Antibody design against the CRISPR protein Csm2

An arginine on a loop of Csm2, a CRISPR system Cms protein from Chloroflexota, is the landmark of this site. The starting antibody Fv surrounds it with heavy-chain glutamates and the light chain's CDR-L3, while CDR-H1 meets nonpolar residues on the target's helices. All structures and binding outcomes here are computed predictions, with no affinity measurements behind them.

Target sequence: MKMANAQPFDLQQIDRIIREGHPETLVEVSRELGERLARGGLTTHQLRNLYGEIRRIMMEVEQAEAEASGGSSKLSPRVWWRILLLKPRMAYQASRIQRRDNPMLLLKEVLERAIDQIQEDSKRFHRFVDFVEAILAYHRYYQEGRQG

Starting design: VH: EVKLHQSGAELVNPGASVKISCKAPGYIFTTSKTEWVKQRPGHGLEWIGEIKLSSGKTNYNEKFKDKATFTADTSSNTAYMQLSSLTSDDSAVYYCAKDNFVYWGQGTTVTVSS VL: DIELTQSPSSMYASLGERVTITCKASQDIEKQVNWFQQKPGKSPKTLIYHANFLMDGVPSRFSGSGSGQDYSLIISSLEFEDMGIYYCLQGLLYPVTFGGGTKLELK

Backbone model:
Amino acid sequence: MKMANAQPFDLQQIDRIIREGHPETLVEVSRELGERLARGGLTTHQLRNLYGEIRRIMMEVEQAEAEASGGSSKLSPRVWWRILLLKPRMAYQASRIQRRDNPMLLLKEVLERAIDQIQEDSKRFHRFVDFVEAILAYHRYYQEGRQG
Amino acid sequence: EVKLHQSGAELVNPGASVKISCKAPGYIFTTSKTEWVKQRPGHGLEWIGEIKLSSGKTNYNEKFKDKATFTADTSSNTAYMQLSSLTSDDSAVYYCAKDNFVYWGQGTTVTVSS
Amino acid sequence: DIELTQSPSSMYASLGERVTITCKASQDIEKQVNWFQQKPGKSPKTLIYHANFLMDGVPSRFSGSGSGQDYSLIISSLEFEDMGIYYCLQGLLYPVTFGGGTKLELK
């Protein structure tokens, strides 16, 4: 596959990832976004705090799923509250970057759209976590000077 | 490959204004910016400034703050730069660029006649 | 403002020669440097972004290197179509600034 170059992606593709669970779109968008974030100089440290909170939320979701035998996919109000608080966390992290071109703002825009598509559904939250992890994987790949 | 399309060449009188357009294919993020660059023979390249299309937020090079005005039309994915009070020093080729200068327009030549 | 000093300002080289163009920044620019080529009468064409990432469609004889304040564009074996002017730019801090350019001509 050619390295992502000039092809832009749009926010409708985020909906396909989260709402529809479309795996090919997840891979393509996360690859392009990971490259753009690396090209813009976003560091692994700047991502670590956000991802750590996402991981903690996911552990809580997984525990609740293991305890539930009824098959409901609705996230608890407590979990949903924590997911929504990822938005102001991203805004705060973006405010700490003193650069002309702030790649955290790009990440924030994409992830806020993704969060909006979760709509309190635990399966969609799993897809959100898969998407974030894919972005991080490609970000690391492109930070190491990889090219197509 | 992505290519930005700029409006055509301009021949204008001193003291007049000109408005240059830059249309990009595809989509707009709120963080998507259009950059503007001036090139004159013997003077190299100068960054004029930038506009974030979705919000209209601008950042100008101080040198051009009283010369250039940026606007945007997000529905047409088009950015505009207006140059005012034109003098012979404004005769140049003007470029737009996007994605942190990865993609460039074809350039718009502005000639200010005497 | 961050100054970018390109060297040389012009040069002659033979087909097949290795060409190195340098860009020195007045401060650490954290690899936020692009290299682009401009041929007479044409618009800029980006070759390399983030110091060493080659744009898709750019021949593999082009490469970039560097960190901190010191960056280089390398053409491993010069070809006729490589004639033109090469520029660096930094996008780390406002205002965006450009190198003075390097004119590459066939010997």

H: marks heavy-chain residues and L: light-chain residues, numbered sequentially along each chain. Unprefixed residues, such as the landmark Arg100, belong to the target. Each step mutates the best design so far and is compared with it.

Step 1. Problem: Do H:Ile28Phe and H:Thr31Leu, in CDR-H1, tend to improve or spoil predicted binding? Solution: They improve it greatly, and both are kept. H:Ile28 has no steady contact, whereas phenylalanine lies against Arg36. As the pose shifts, position 31 leaves Leu105, Leu106 and Glu109 to rest on Leu11 and Val110, its backbone hydrogen-bonding to Asp10. H:Thr30 also bonds to Asp10, although H:Phe29 loses Phe9 and Leu106. Larger nonpolar side chains probably suit this greasy patch, but the credit is shared.

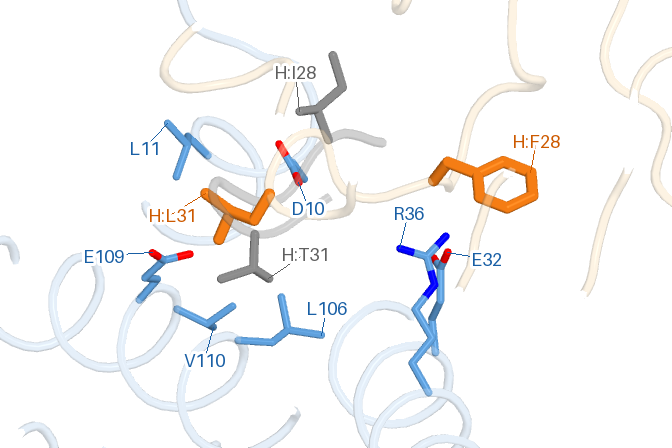
H:Ile28Phe and H:Thr31Leu near Asp10, Leu11, Arg36 and Val110, with the old binder laid onto the new pose, old side chains gray, new ones orange and target residues blue. Dashes in these pictures mark polar contacts in a single prediction; the text follows the consensus of the predictions, so the two can differ.

Step 2. Problem: If the binder carried H:Val102Leu and L:Gln32Phe, would predicted binding get stronger? Solution: No, it would weaken, so both are dropped. In CDR-H3, leucine touches Arg39 as valine does; in CDR-L1, phenylalanine keeps Arg99 and adds Gly40. The pose moves, however, and H:Thr30 and H:Leu31 lose their hydrogen bonds to Asp10, which may outweigh the added packing.

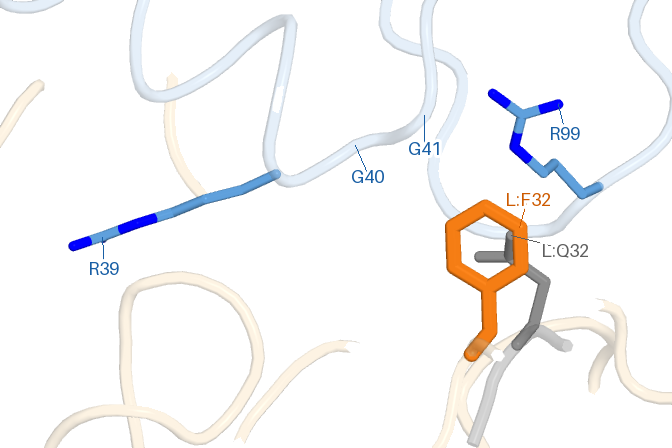
L:Gln32Phe near Arg39, Gly40 and Arg99.

Step 3. Problem: If H:Lys57Val were made in CDR-H2, would predicted binding suffer? Solution: Yes, it would, and lysine stays. Neither side chain touches the target steadily. Packing on Arg39, Arg99 and Arg146 is lost elsewhere, but the contacts do not reveal why.

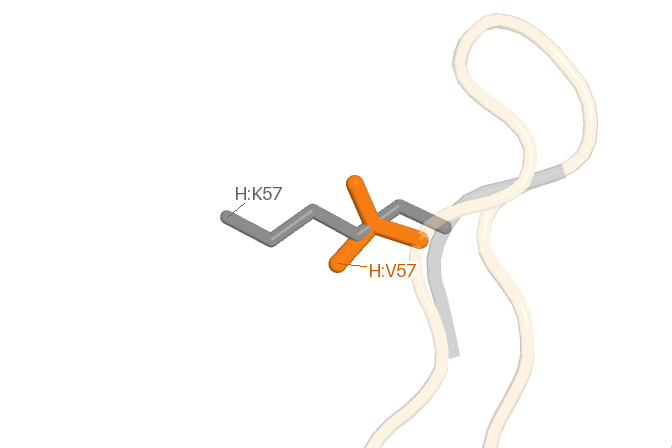
H:Lys57Val, with no target residue close enough to draw.

Step 4. Problem: Are H:Gly26Tyr and L:Gly91Phe expected to help or harm binding? Solution: They are expected to harm it, and both glycines remain. H:Gly26 only grazes Phe9, while tyrosine reaches Gln7. In CDR-L3, phenylalanine meets Asp101 but forfeits the glycine's backbone hydrogen bond to Arg100. That bond may be worth more than the new ring contacts.

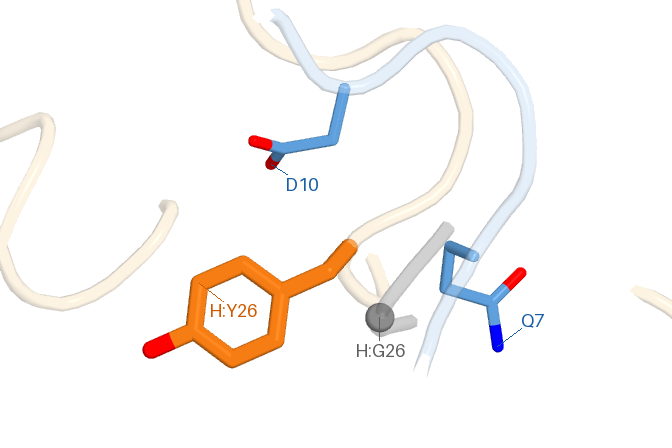
H:Gly26Tyr near Gln7 and Asp10, with the old binder laid onto the new pose.

Step 5. Problem: With the framework mutation L:Tyr49Phe, would modelled binding strengthen? Solution: No, it would weaken, so tyrosine is retained. Without its hydroxyl, the ring keeps Arg39 but loses Arg146. H:Tyr103 also lets go of Arg39, and H:Leu31 loses its bond to Asp10. A polar tip may suit these arginine-rich surroundings better.

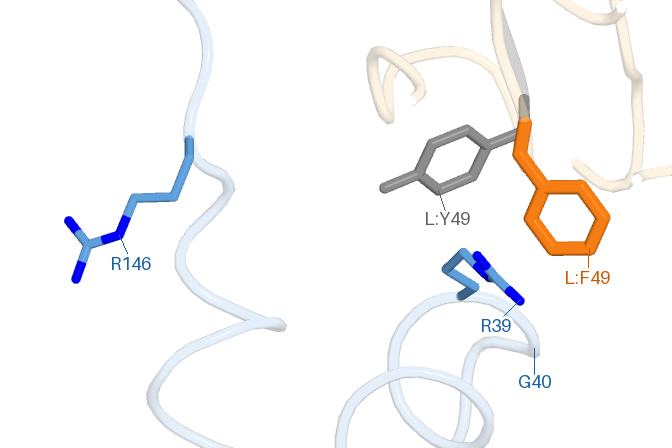
L:Tyr49Phe near Arg39, Gly40 and Arg146.

Step 6. Problem: Would predicted binding suffer from H:Thr30Ala, H:Asp99Phe, H:Val102Ile and L:His50Asp? Solution: Yes, severely, and none is kept. Alanine retains the backbone bond to Asp10 but loses threonine's side-chain bond and its packing on Pro8. Phenylalanine still touches Arg36 but cannot replace aspartate's salt bridge to Arg39, which isoleucine hardly reaches. L:Asp50 trades contact with Gly41 for a salt bridge to Arg146, apparently too little compensation.

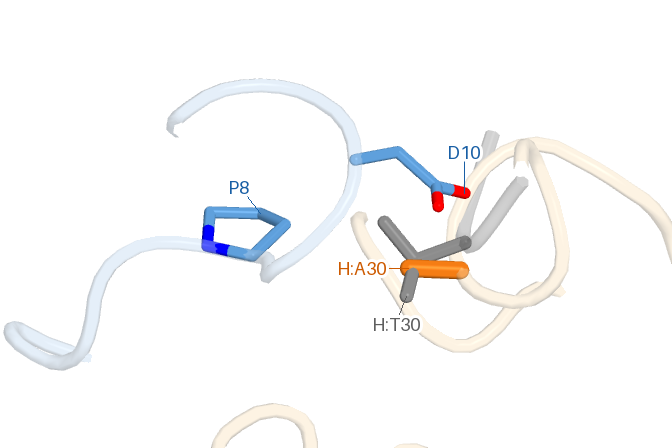
H:Thr30Ala beside Pro8 and Asp10.

Step 7. Problem: Do H:Thr30Gly, H:Leu31Ile, L:Phe53Trp and L:Leu92Asn improve or spoil predicted binding? Solution: They seem to do neither, and the set is not adopted. Glycine gives up Pro8 and Asp10. Isoleucine keeps Leu11 and exchanges Val110 for Leu106, losing the Asp10 bond. Asparagine preserves the backbone bond to Arg100 but releases Arg99. In CDR-L2, tryptophan keeps Arg146 and trades Gln147 for Ala38, Arg39 and Tyr142. Gains and losses may cancel.

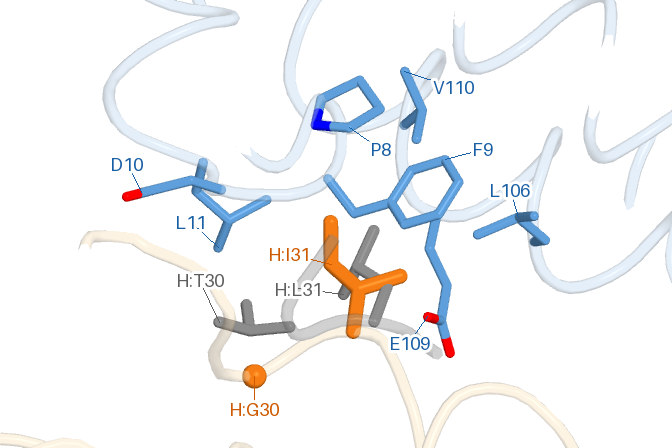
H:Thr30Gly and H:Leu31Ile near Pro8, Asp10, Leu11 and Leu106.

Step 8. Problem: If the binder carried H:Tyr27Asn, H:Phe101Glu, H:Val102Glu and H:Tyr103Asp, would predicted binding get stronger? Solution: No, it would weaken sharply, and all are discarded. The glutamates at 101 and 102 form salt bridges with Arg100 and Arg39, respectively. But position 27 swaps packing on Phe9 and Glu32 for a hydrogen bond to Gln7, position 103 loses Arg39, and the pose shifts, detaching H:Thr30 from Asp10. Complementary charge seems insufficient to offset these losses.

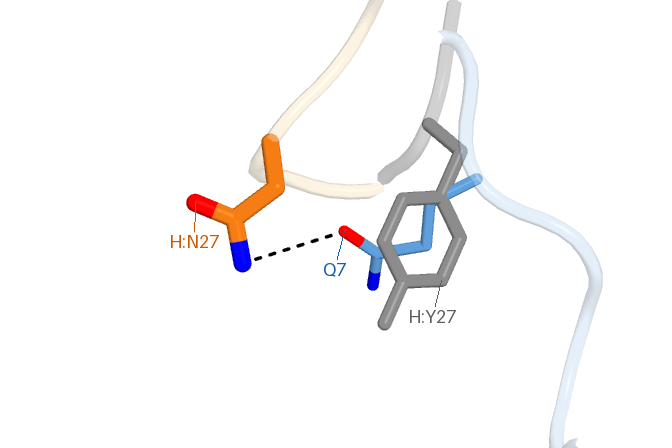
H:Tyr27Asn beside Gln7, with the old binder laid onto the new pose.

Step 9. Problem: If H:Asn100Leu, H:Val102Ser, H:Tyr103Leu and L:Leu92Met were made, would modelled binding suffer? Solution: Yes, so they are set aside. H:Leu100 touches Arg39 and Asp101 but lacks asparagine's hydrogen bond to Arg100. Serine adds a bond to Arg39, while H:Leu103 loses tyrosine's hold on it. Methionine preserves the contacts with Arg99 and Arg100. The leucines' inability to form side-chain hydrogen bonds is a plausible cost.

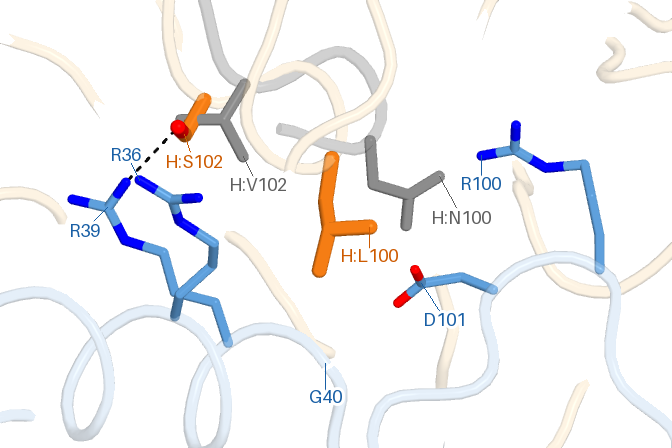
H:Asn100Leu and H:Val102Ser near Arg39, Arg100 and Asp101.

Step 10. Problem: Does L:Phe53Trp alone tend to improve or spoil predicted binding? Solution: It improves it and is carried forward. Phenylalanine touches Arg146 and Gln147; the broader indole spans Ala38, Arg39, Tyr142 and Arg146, a surface likely to suit a large flat ring. L:His50 gains a hydrogen bond to the Arg39 backbone, though H:Tyr103 releases that residue. The accompanying mutations in step 7 apparently masked this benefit.

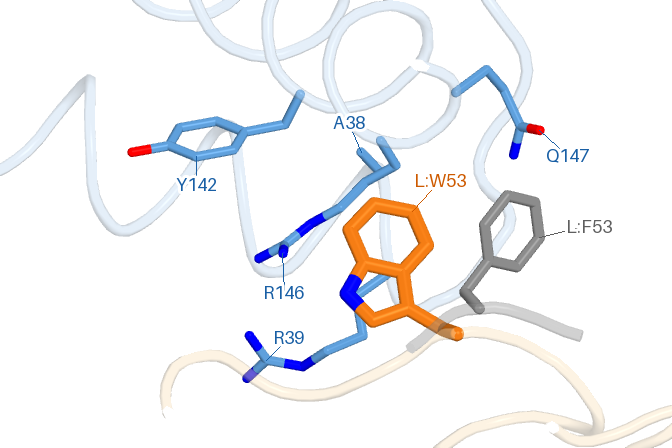
L:Phe53Trp among Ala38, Arg39, Tyr142 and Arg146.

Step 11. Problem: Would H:Thr30Asp and L:Trp53Ser strengthen predicted binding? Solution: No, they would weaken it greatly, and neither is kept. Serine abandons the whole surface that tryptophan covers. Aspartate loses threonine's hold on Pro8 and Asp10, perhaps repelled by the latter, and only brushes Leu11. The pose shifts, and H:Tyr27 loses Gln13, Glu28 and Val29.

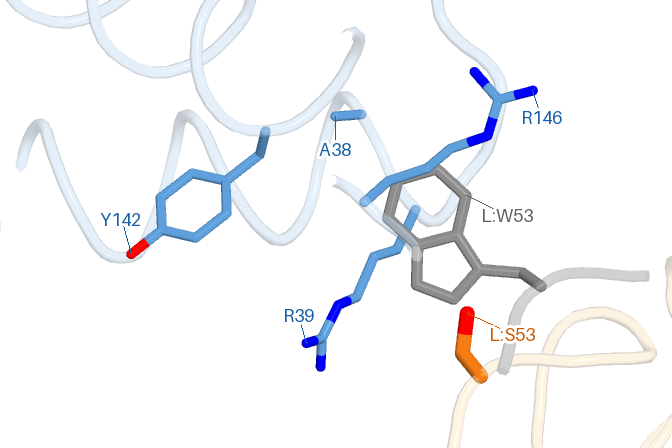
L:Trp53Ser near Ala38, Arg39, Tyr142 and Arg146.

Step 12. Problem: If L:Gln32Met and L:Asn52Asp were made, would predicted binding suffer? Solution: No, it would hold about steady, and the best design so far stands. Methionine rests on Arg99 as glutamine does. Aspartate gives the previously idle position 52 a salt bridge to Arg146, which may earn little because the charges must shed water to pair.

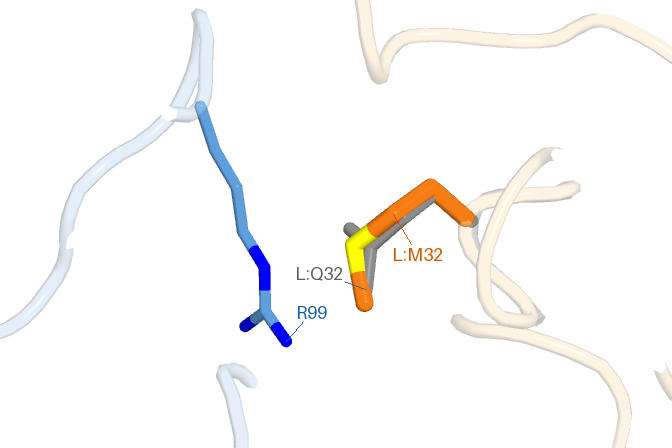
L:Gln32Met beside Arg99.

Step 13. Problem: Are the reversions H:Leu31Thr and L:Trp53Phe expected to help or harm binding? Solution: They are expected to harm it greatly and are dropped. Threonine leaves Asp10, Leu11 and Val110 to hydrogen-bond with Glu109, and the pose shifts. Phenylalanine keeps Ala38 and Tyr142 and adds Gln143, but loses Arg39 and Arg146. The loss exceeds tryptophan's gain in step 10, suggesting that leucine matters too.

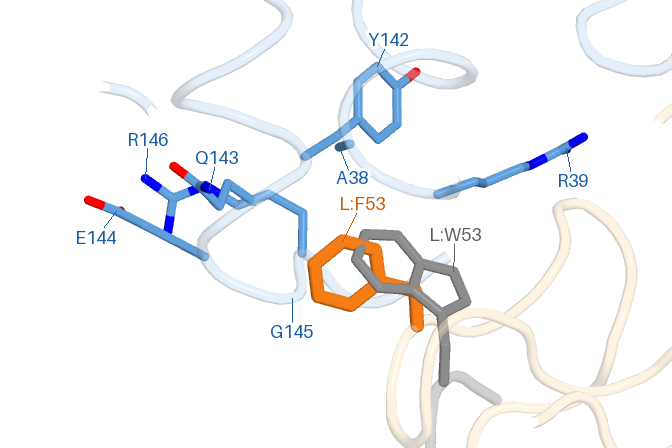
L:Trp53Phe near Ala38, Arg39, Tyr142 and Gln143.

Step 14. Problem: With H:Phe29Ile and H:Val102Thr, would modelled binding get stronger? Solution: No, it would weaken, so neither stays. Isoleucine packs against Phe9 and Asp10, but the backbone bond to Asp10 disappears, and H:Tyr27 loses Gln13, Glu28 and Val29. Threonine scarcely reaches Arg39, on which valine rests. A disturbed CDR-H1 could be responsible, though either mutation may contribute.

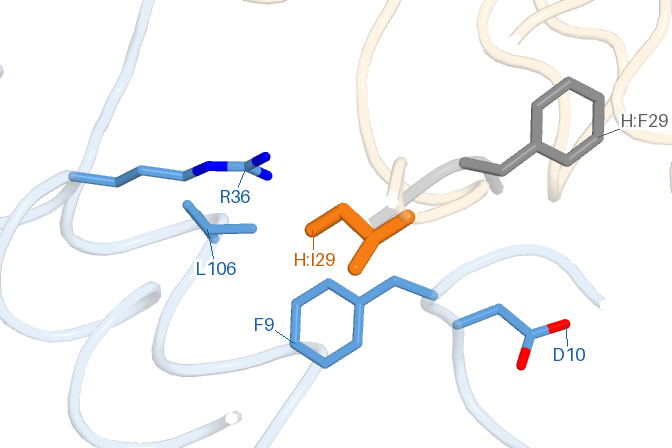
H:Phe29Ile near Phe9, Asp10 and Leu106.

Step 15. Problem: Would predicted binding suffer from H:Tyr27Val and H:Asp99Ser? Solution: Yes, heavily, and both are discarded. Tyrosine covers Phe9, Gln13, Val29 and Glu32 and hydrogen-bonds to Glu28; the shorter valine reaches only Glu32. Neutral serine forfeits aspartate's salt bridges to Arg36 and Arg39. Both losses probably count, but this step cannot separate them.

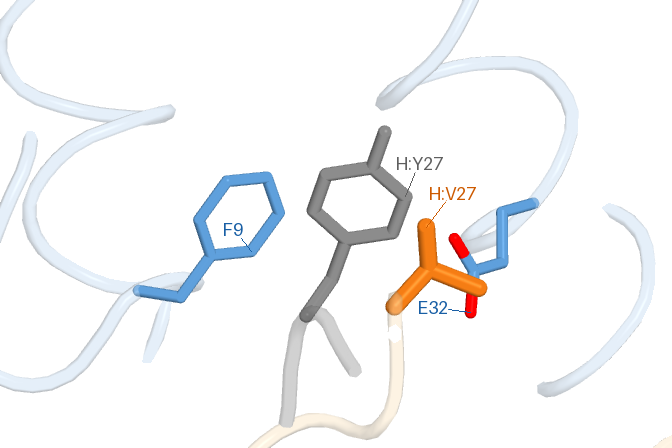
H:Tyr27Val near Phe9 and Glu32, with the old binder laid onto the new pose.

Step 16. Problem: Do H:Ser32Thr, L:Gln32Gly, L:Leu92Tyr and L:Leu93Asp improve or spoil predicted binding? Solution: They improve it, and all are carried forward. Serine only skims Arg36, whereas threonine packs on Leu106. Glycine releases Arg99, while tyrosine keeps leucine's contact with it and the backbone bond to Arg100. Aspartate, like the leucine it replaces, hardly touches Arg100. H:Asn100 gains a hydrogen bond to Asp101. Extra nonpolar packing and acidity near the arginines may help, but no mutation is isolated.

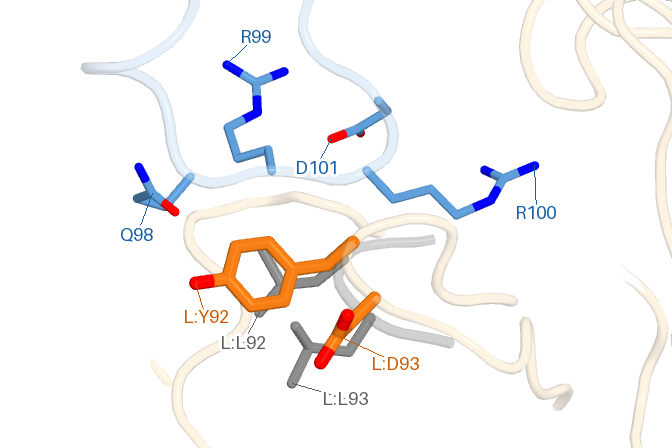
L:Leu92Tyr and L:Leu93Asp near Arg99, Arg100 and Asp101.

Step 17. Problem: If the binder carried L:Gly91Ile, would predicted binding get stronger? Solution: No, it would stay about the same, and glycine is retained. Isoleucine adds contact with Asp101 and, unlike phenylalanine in step 4, preserves the backbone bond to Arg100. A side chain evidently fits here, but nonpolar contact with an aspartate may offer little.

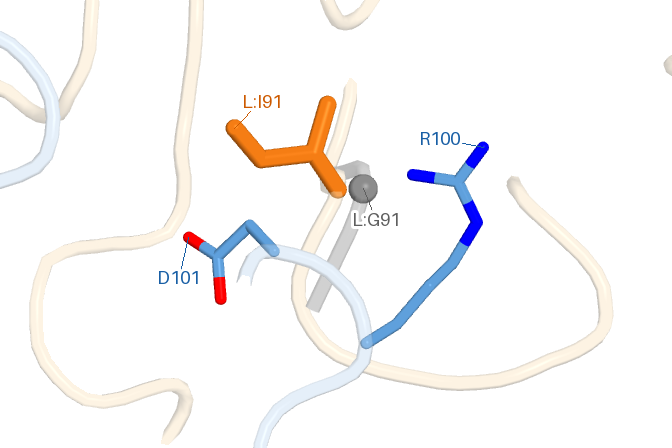
L:Gly91Ile beside Arg100 and Asp101.

The best design overall comes from step 16 and is predicted to bind far better than the start, with a confidently modelled interface. It carries H:Ile28Phe, H:Thr31Leu, H:Ser32Thr, L:Gln32Gly, L:Phe53Trp, L:Leu92Tyr and L:Leu93Asp.

Final design: VH: EVKLHQSGAELVNPGASVKISCKAPGYFFTLTKTEWVKQRPGHGLEWIGEIKLSSGKTNYNEKFKDKATFTADTSSNTAYMQLSSLTSDDSAVYYCAKDNFVYWGQGTTVTVSS VL: DIELTQSPSSMYASLGERVTITCKASQDIEKGVNWFQQKPGKSPKTLIYHANWLMDGVPSRFSGSGSGQDYSLIISSLEFEDMGIYYCLQGYDYPVTFGGGTKLELK

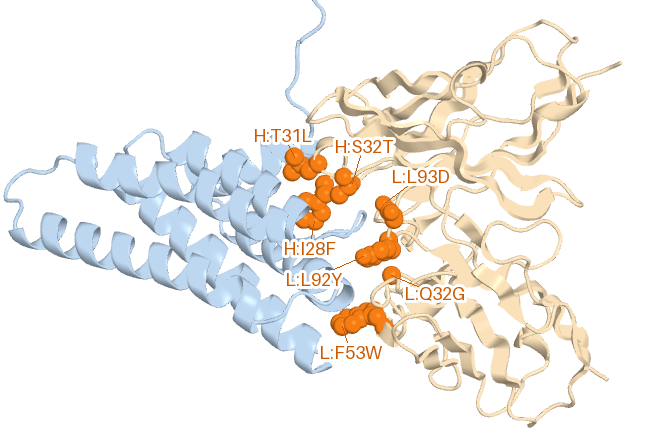
The whole final complex, with the target pale blue, the binder pale orange and side chains that differ from the start as orange spheres.

What does Csm2 want from a binder? The predictions favor large aromatic and nonpolar side chains in CDR-H1: H:Tyr27 against Phe9 and Val29, H:Phe28 against Leu33, Arg36 and Leu106, and H:Leu31 against Leu11 and Val110. Alongside them, the H:Thr30 hydroxyl and the loop's backbone hydrogen-bond to Asp10. On the light chain they favor L:Trp53 over Ala38, Arg39 and Tyr142, the clearest single gain, and tyrosine at L:49.

The arginines take well-placed polar partners. H:Asp99 pairs with Arg36 and Arg39. Arg100 is held by H:Glu35, H:Glu50, H:Asn100 and the backbone of L:91 and L:92, although those glutamates are never varied.

The predictions argue against shrinking H:27 or L:53, removing the charge at H:99, or disturbing the Asp10 bonds, with the caution that most such changes come in groups. New salt bridges at the expense of existing packing and hydrogen bonds bring no predicted reward.